# Notebook: a nanobody against an archaeal carrier domain

The target is a carrier domain-containing protein from Methanosarcinaceae. Carrier domains hold reaction intermediates on a flexible prosthetic arm while partner enzymes work on them.

Target: MEQVRDNILDYLKENSFMEREAVLGDNDSLTQNGIMDSIGLLELIDYICETYSIEIPEEMLTPENFDSLEGITTLINRLAK

The binder is a nanobody of 120 residues, numbered sequentially along the chain rather than by an antibody scheme.

Starting design: QVQLQESGGGLVQAGGSLRLSCAASGSPGISARSGWYRQAPGKQRELLASISFVGRTNYADSVKDRFTISRDNAKNTVYLQINSLKPEDTAVYYCNSLILDETFEFERYWGQGTQVTVSS

Modelled complex:
């Protein structure tokens, strides 16, 4: 859902994870582009769980799920239902 | 090797309080989520409280008015303040932590437990 993607992008910008002028594609690596580190990931996970009232199963806590807007959006849409 | 060590248990009279501590050592990672559990003899282990890295807490209904979880990230330590203790709170109390390492991998660790005994 585009609303989820836009919420996550806004979160990244509002919390200074992104440079203001950076362009982020849906499949761009958050870690390789310097947008996300371990502390930032933990903060993002907490934001997601609170915002969407979900619990993320331990087996879904993987780099593949959290390293791009597409991965994060897909995970939230699967769990929020 | 990550190790979790509980402390602060003991014998206390009903109505009393204890502060339990869970210190993490040997870890290159950070605690993503930590929780306190207890197990009374003949009972299943139950979740009492959990806390996220940023301090968001959740409590079991049975204890939410009496127990408070907190954390000190600089010391890699999680606390459980347990107030207004009743004999039915007698149990071994365990902490656990979900640790995120530098390769972005998560792993869950448990402590050995600390005994809390509440006398009537």

Structures and outcomes here are all computed by a structural model; they are plausible, but no experiment has checked them.

In the starting model, binder CDR1 and CDR2 lie over the target's helical stretch from S38 to E50. I30 and F53 rest on I39 and L42, A32 on L42, and V54 on E43 and D46. S52 hydrogen-bonds to D46, and R56 forms a salt bridge with it. In CDR3, L100 and F106 meet L42, F104 sits against T31, D37 and S38, and L98 and R108 both reach E58. Each mutant below is built on the working design, which changes only when a mutant is predicted to be better.

## 1. F106→W, R108→S

F106→W with R108→S likely disfavors complex formation, a plain step down from the working design. Both sites are in CDR3. F106 covers target L42 and L61, while R108 pairs its charge with E58. The model places neither new side chain with confidence, so the contacts say little. One inference is that serine, having no charge, cannot replace the salt bridge. The pair is not separated here, and the starting design stays.

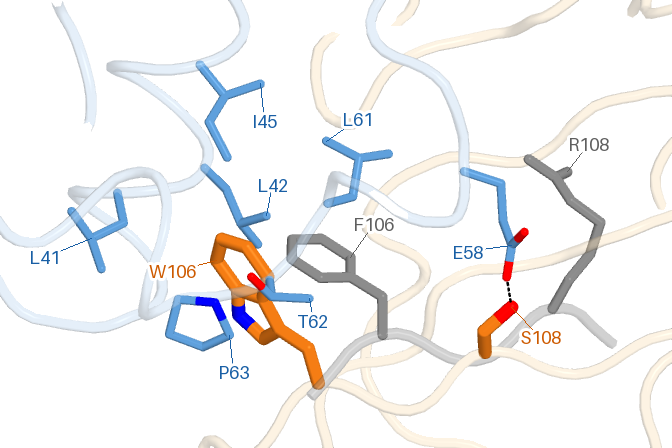
F106→W and R108→S, old side chains gray and new ones orange, with target residues including L42, E58 and L61 in blue. Each close-up shows one of several predicted models, with close polar atoms joined by dashes; a bond that most other predictions lack is treated as absent in the text.

## 2. E102→D

Looked at E102→D today. Predicted call: does nothing much to binding. E102, in CDR3, has no lasting target contact, and D102 only grazes S38. Elsewhere, the backbone of V54 gains a hydrogen bond to D46, and F106 reaches L41 and I45. The edit keeps the negative charge and shortens the side chain, which may be why so little changes. It is not carried forward.

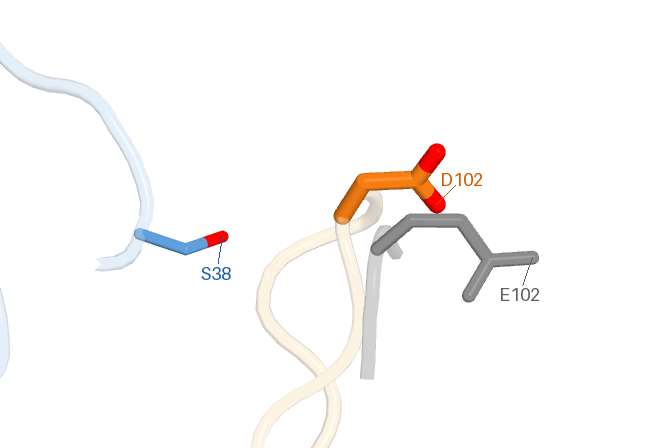
E102→D beside target S38.

## 3. R56→V, E105→R

R56→V with E105→R is expected to leave binding about as it is. R56, in CDR2, holds a salt bridge to D46 and also lies against E50; V56 touches nothing steadily. In CDR3, residue 105 brushes P63 before and after. V54 gains a backbone hydrogen bond to D46, and F106 gains L41, which may offset the lost charge pair. The starting design remains the working design.

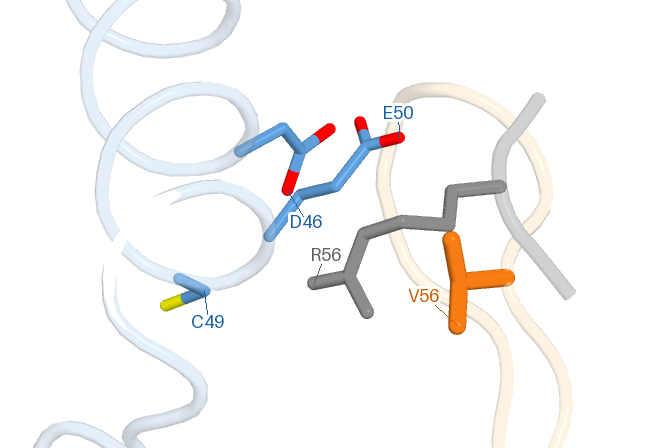
R56→V near target D46, C49 and E50.

## 4. L100→V

L100→V improves binding by a large margin, in the model's prediction. L100, in CDR3, sits on target S38, L41 and L42; the smaller V100 keeps S38 and L42 but gives up L41. Nearby, F104 leaves S38 and gains M36, P63 and F66, while S52 loses its hydrogen bond to D46. A plausible reading is that a slimmer residue 100 lets the F104 ring settle among greasy target residues. V100 is carried forward.

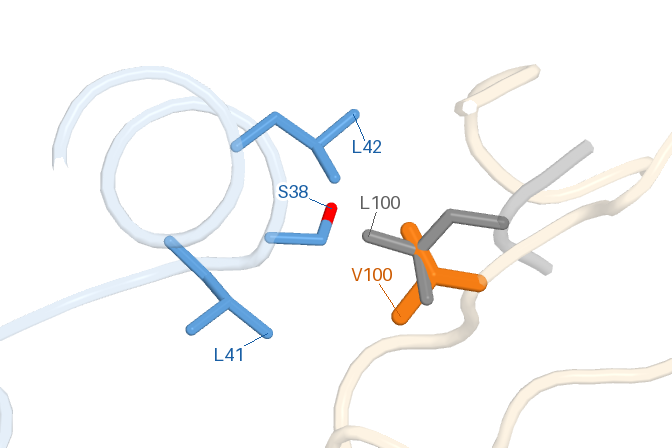
L100→V against target S38, L41 and L42.

## 5. F104→Y

F104→Y likely disfavors complex formation, and strongly. In the V100 working design, F104 nestles among target T31, M36, D37, L41, P63, F66 and D67. Y104 keeps only T31 and D37, though it hydrogen-bonds to the backbone of M36. The backbone of D101 also gains a hydrogen bond to S38, while V100 lets go of S38. The likely cost is the lost greasy contact, which one polar bond does not seem to repay. F104 stays.

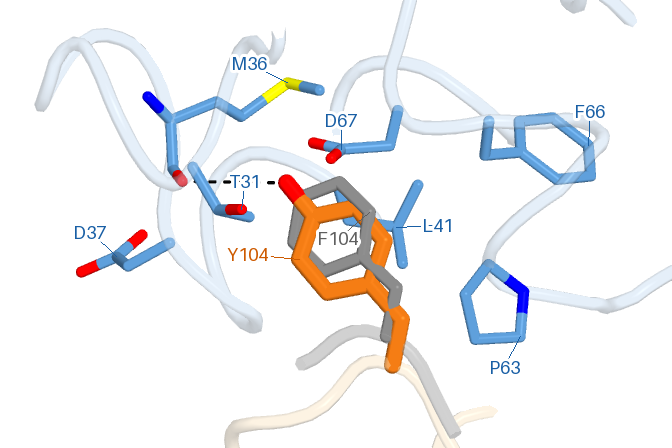
F104→Y among target residues including T31, M36, L41, P63 and F66.

## 6. I30→W, L98→D

Looked at I30→W with L98→D today. Predicted call: reduces binding, by a lot. I30, in CDR1, rests on target I39 and L42; L98, in CDR3, lies against E58. Neither replacement gets a trustworthy position. An aspartate facing E58 would set like charges together, a possible penalty, but the tryptophan could matter as much. The working design is unchanged.

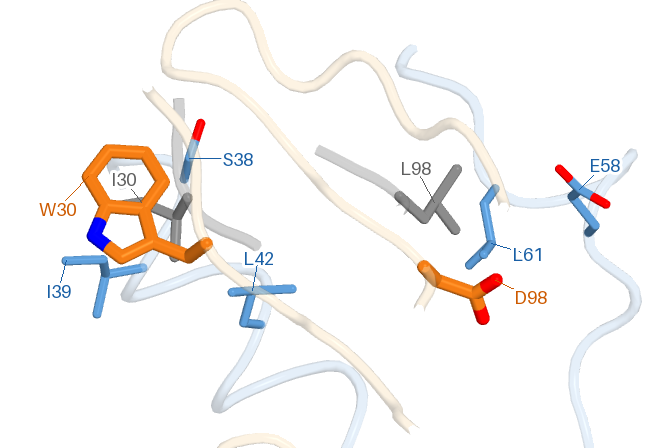
I30→W and L98→D, with target S38, I39, L42, E58 and L61.

## 7. I30→L, F53→L

I30→L with F53→L is expected to weaken binding greatly. I30 in CDR1 and F53 in CDR2 share the same target patch, I39 and L42. Both edits stay greasy, yet the model cannot place either leucine reliably. Losing the aromatic ring of F53 may hurt, but the two edits are not tested apart. Both original residues stay.

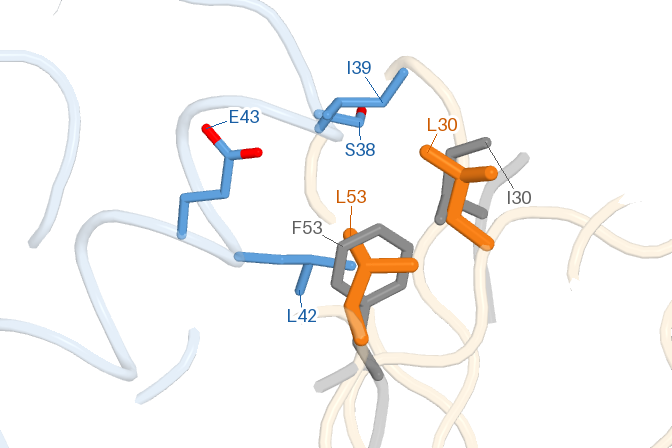
I30→L and F53→L over target S38, I39, L42 and E43.

## 8. E102→D, F104→Y

E102→D with F104→Y improves binding, a plain predicted gain over the working design. E102 only skims T31, whereas D102 hydrogen-bonds to S38, both side chain and backbone, and lies against D37 despite the like charge. Y104 keeps T31, M36, L41, P63, F66 and D67 and hydrogen-bonds to the backbone of M36. Since F104→Y alone fares far worse on this same background, D102 appears to be what makes Y104 workable, perhaps through its polar hold on S38. Both edits are carried forward.

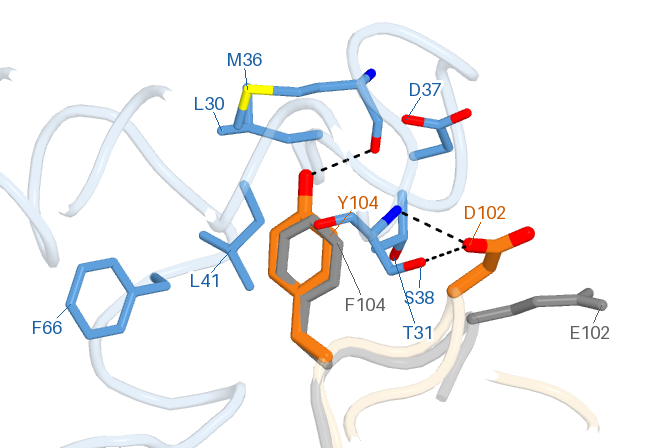
E102→D and F104→Y, with target L30, T31, M36, D37, S38, L41 and F66.

## 9. V54→L, R108→S

V54→L with R108→S likely disfavors complex formation, a plain loss. L54, in CDR2, keeps D46, adds E43 and gains a backbone hydrogen bond to D46. S108 merely skims E58, where R108 had a salt bridge. S52 also regains a hydrogen bond to D46, but R56 loses its salt bridge with E50, and V100 loses S38. The missing charge pairs may outweigh the gains. Neither edit is kept.

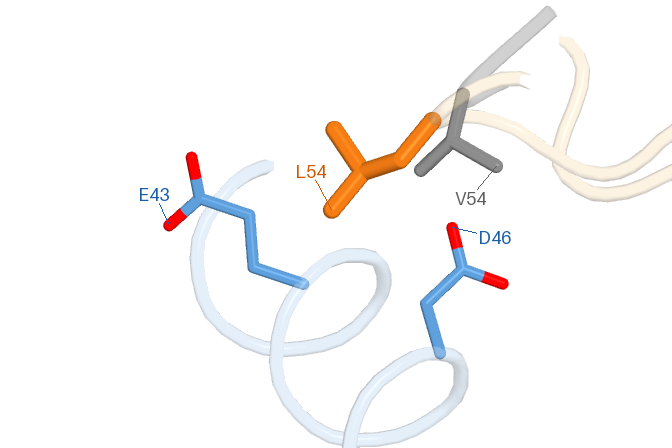
V54→L beside target E43 and D46.

## 10. T103→L, E107→Q

Looked at T103→L with E107→Q today. Predicted call: reduces binding severely. T103, in CDR3, lightly touches target T31 and P63; L103 spreads over M36, D37 and L41. Residue 107 has no steady contact either way. Meanwhile D102 backs off D37 and loses its hydrogen bond to the S38 backbone. The new greasy contact apparently does not pay for that polar loss. The working design holds.

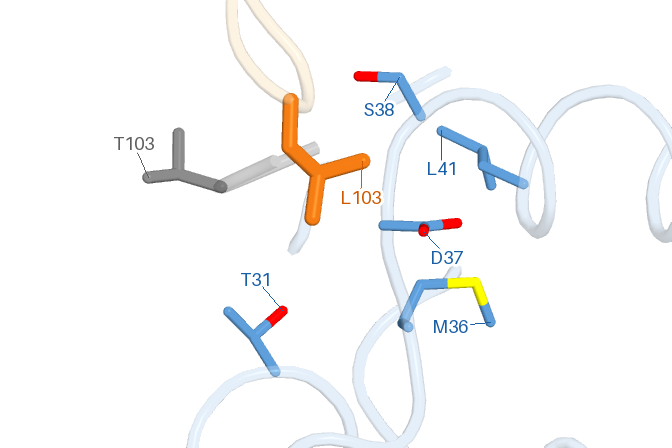
T103→L with target T31, M36, D37, S38 and L41.

## 11. T103→L

T103→L, now alone, is expected to weaken binding greatly. This time L103 finds no steady target contact. D102 again moves off D37, and V100 loses S38, while R56 gains contact with D46. The edit is damaging by itself in the model, perhaps because a greasy side chain here disturbs its polar neighbor D102. T103 stays.

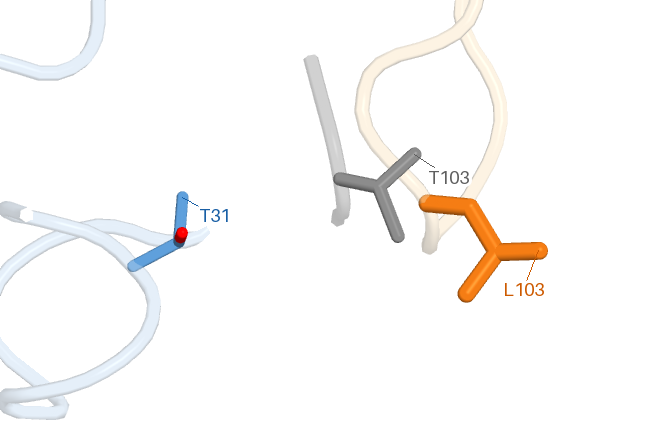
T103→L near target T31.

## 12. E107→Q

E107→Q, also alone, weakens binding, again by a large predicted margin. Residue 107 meets no target residue steadily before or after. The only listed change is that D102 no longer lies against D37. Glutamine removes a negative charge, but the contacts do not explain so big a drop. E107 stays.

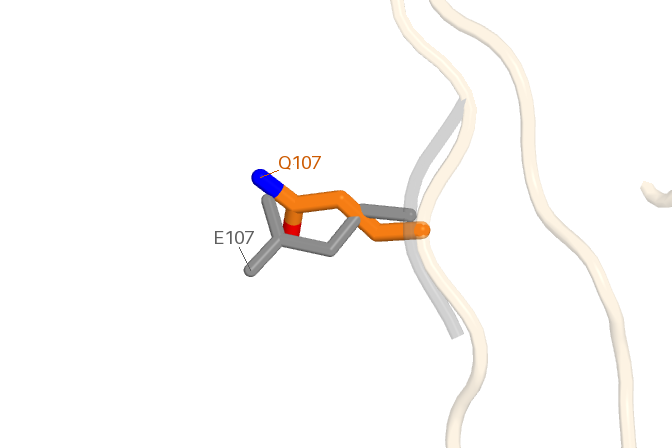
E107→Q, with no target residue close enough to be drawn.

## 13. R108→K

R108→K likely leaves complex formation about where it was. Both arginine and lysine form the salt bridge with target E58. Keeping the positive charge is the simple explanation. With no predicted gain, R108 remains in the working design.

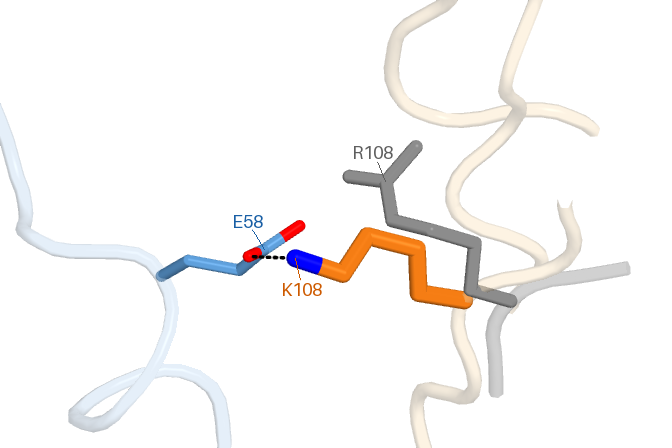
R108→K beside target E58.

## 14. R33→E

Looked at R33→E today. Predicted call: enhances binding, a plain gain. R33, in CDR1, only grazes target I56, E58 and L61, and E33 has no steady contact. The contacts do not explain the gain; charge alone would suggest that arginine suits E58 better. E33 is carried forward with that question open.

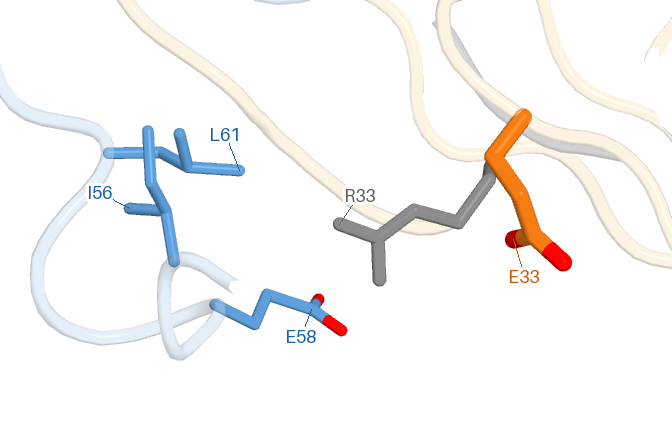
R33→E near target I56, E58 and L61.

## 15. A32→M

A32→M is expected to leave binding about as it is. A32, in CDR1, sits on target L42; the longer M32 also reaches I45 and L61. F53, however, loses I39. The added and lost greasy contacts may roughly cancel. A32 stays.

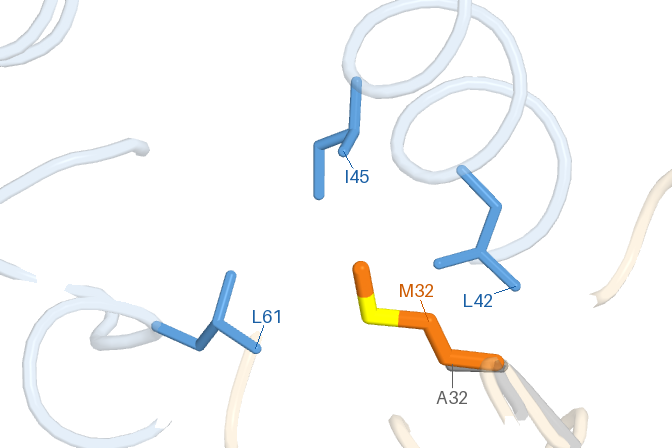
A32→M against target L42, I45 and L61.

## 16. V54→L, R108→S

V54→L with R108→S, now on the E33 background, weakens binding plainly in the prediction. L54 keeps the same contact with target D46 that V54 has. S108 again only skims E58 in place of the salt bridge, so the lost charge pair is the likelier cause. The working design stands.

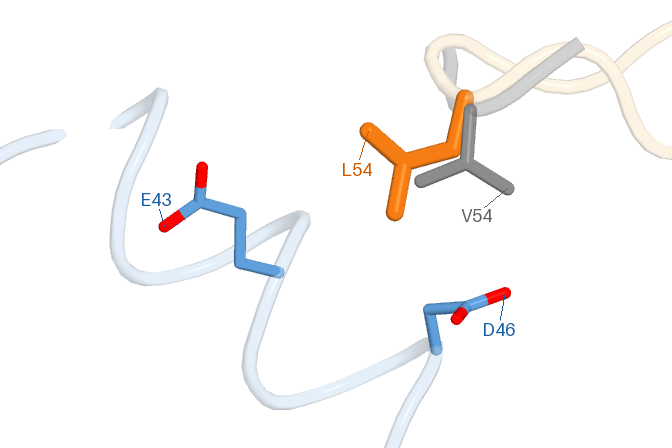
V54→L with target E43 and D46.

## 17. V54→L, I99→F

V54→L with I99→F likely leaves complex formation much as it was. L54 still touches target D46, and residue 99, in CDR3, has no steady contact in either form. Swapping one aliphatic side chain for another at 54 seems tolerable, which points further toward R108→S as the trouble in the previous mutant. Neither edit is kept.

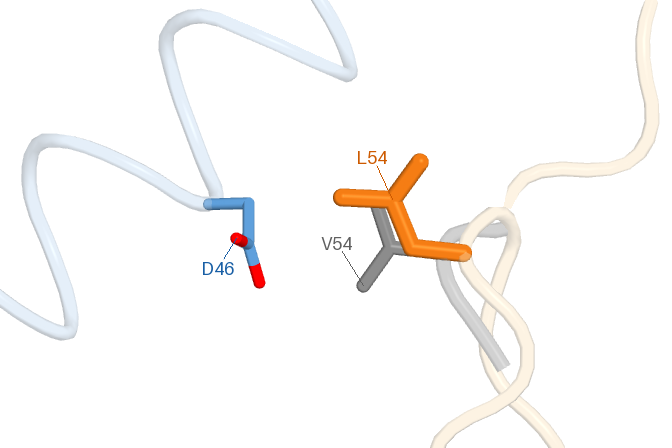
V54→L beside target D46.

## Where the working design ends

The best design overall is the E33 mutant, which carries R33→E, L100→V, E102→D and F104→Y. It is predicted to be far better than the starting design, and the model is confident of its interface.

Final design: QVQLQESGGGLVQAGGSLRLSCAASGSPGISAESGWYRQAPGKQRELLASISFVGRTNYADSVKDRFTISRDNAKNTVYLQINSLKPEDTAVYYCNSLIVDDTYEFERYWGQGTQVTVSS

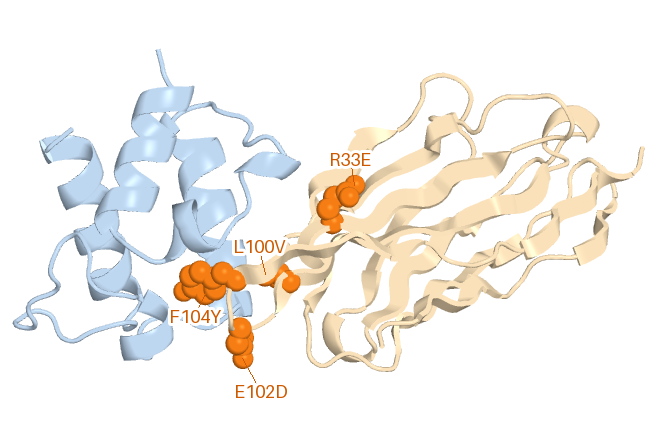
The whole final complex, target pale blue and binder pale orange, with side chains that differ from the start as orange spheres.

## What this target wants from a binder

The predictions favor greasy side chains over the target's I39 and L42, supplied by I30 and F53; both paired edits touching this patch fare far worse, though neither isolates a residue. A32 and V54 tolerate larger aliphatic side chains without gain. At 100, compact valine is favored over leucine.

Around M36, P63 and F66, an aromatic residue at 104 suits the pocket. Tyrosine is favored there only alongside D102, which holds S38. T103 and E107 are best left alone, although the reason at 107 is unclear.

Near E58, position 108 favors a positive charge: lysine matches arginine, while every mutant with serine is predicted to be worse, always with a second edit present. L98 and F106 also line this side, but their replacements are tested only in pairs. R56 looks less critical, since its loss alongside E105→R costs little in the starting design. The benefit of E33 is a prediction without a contact to explain it, so it makes a poor general rule.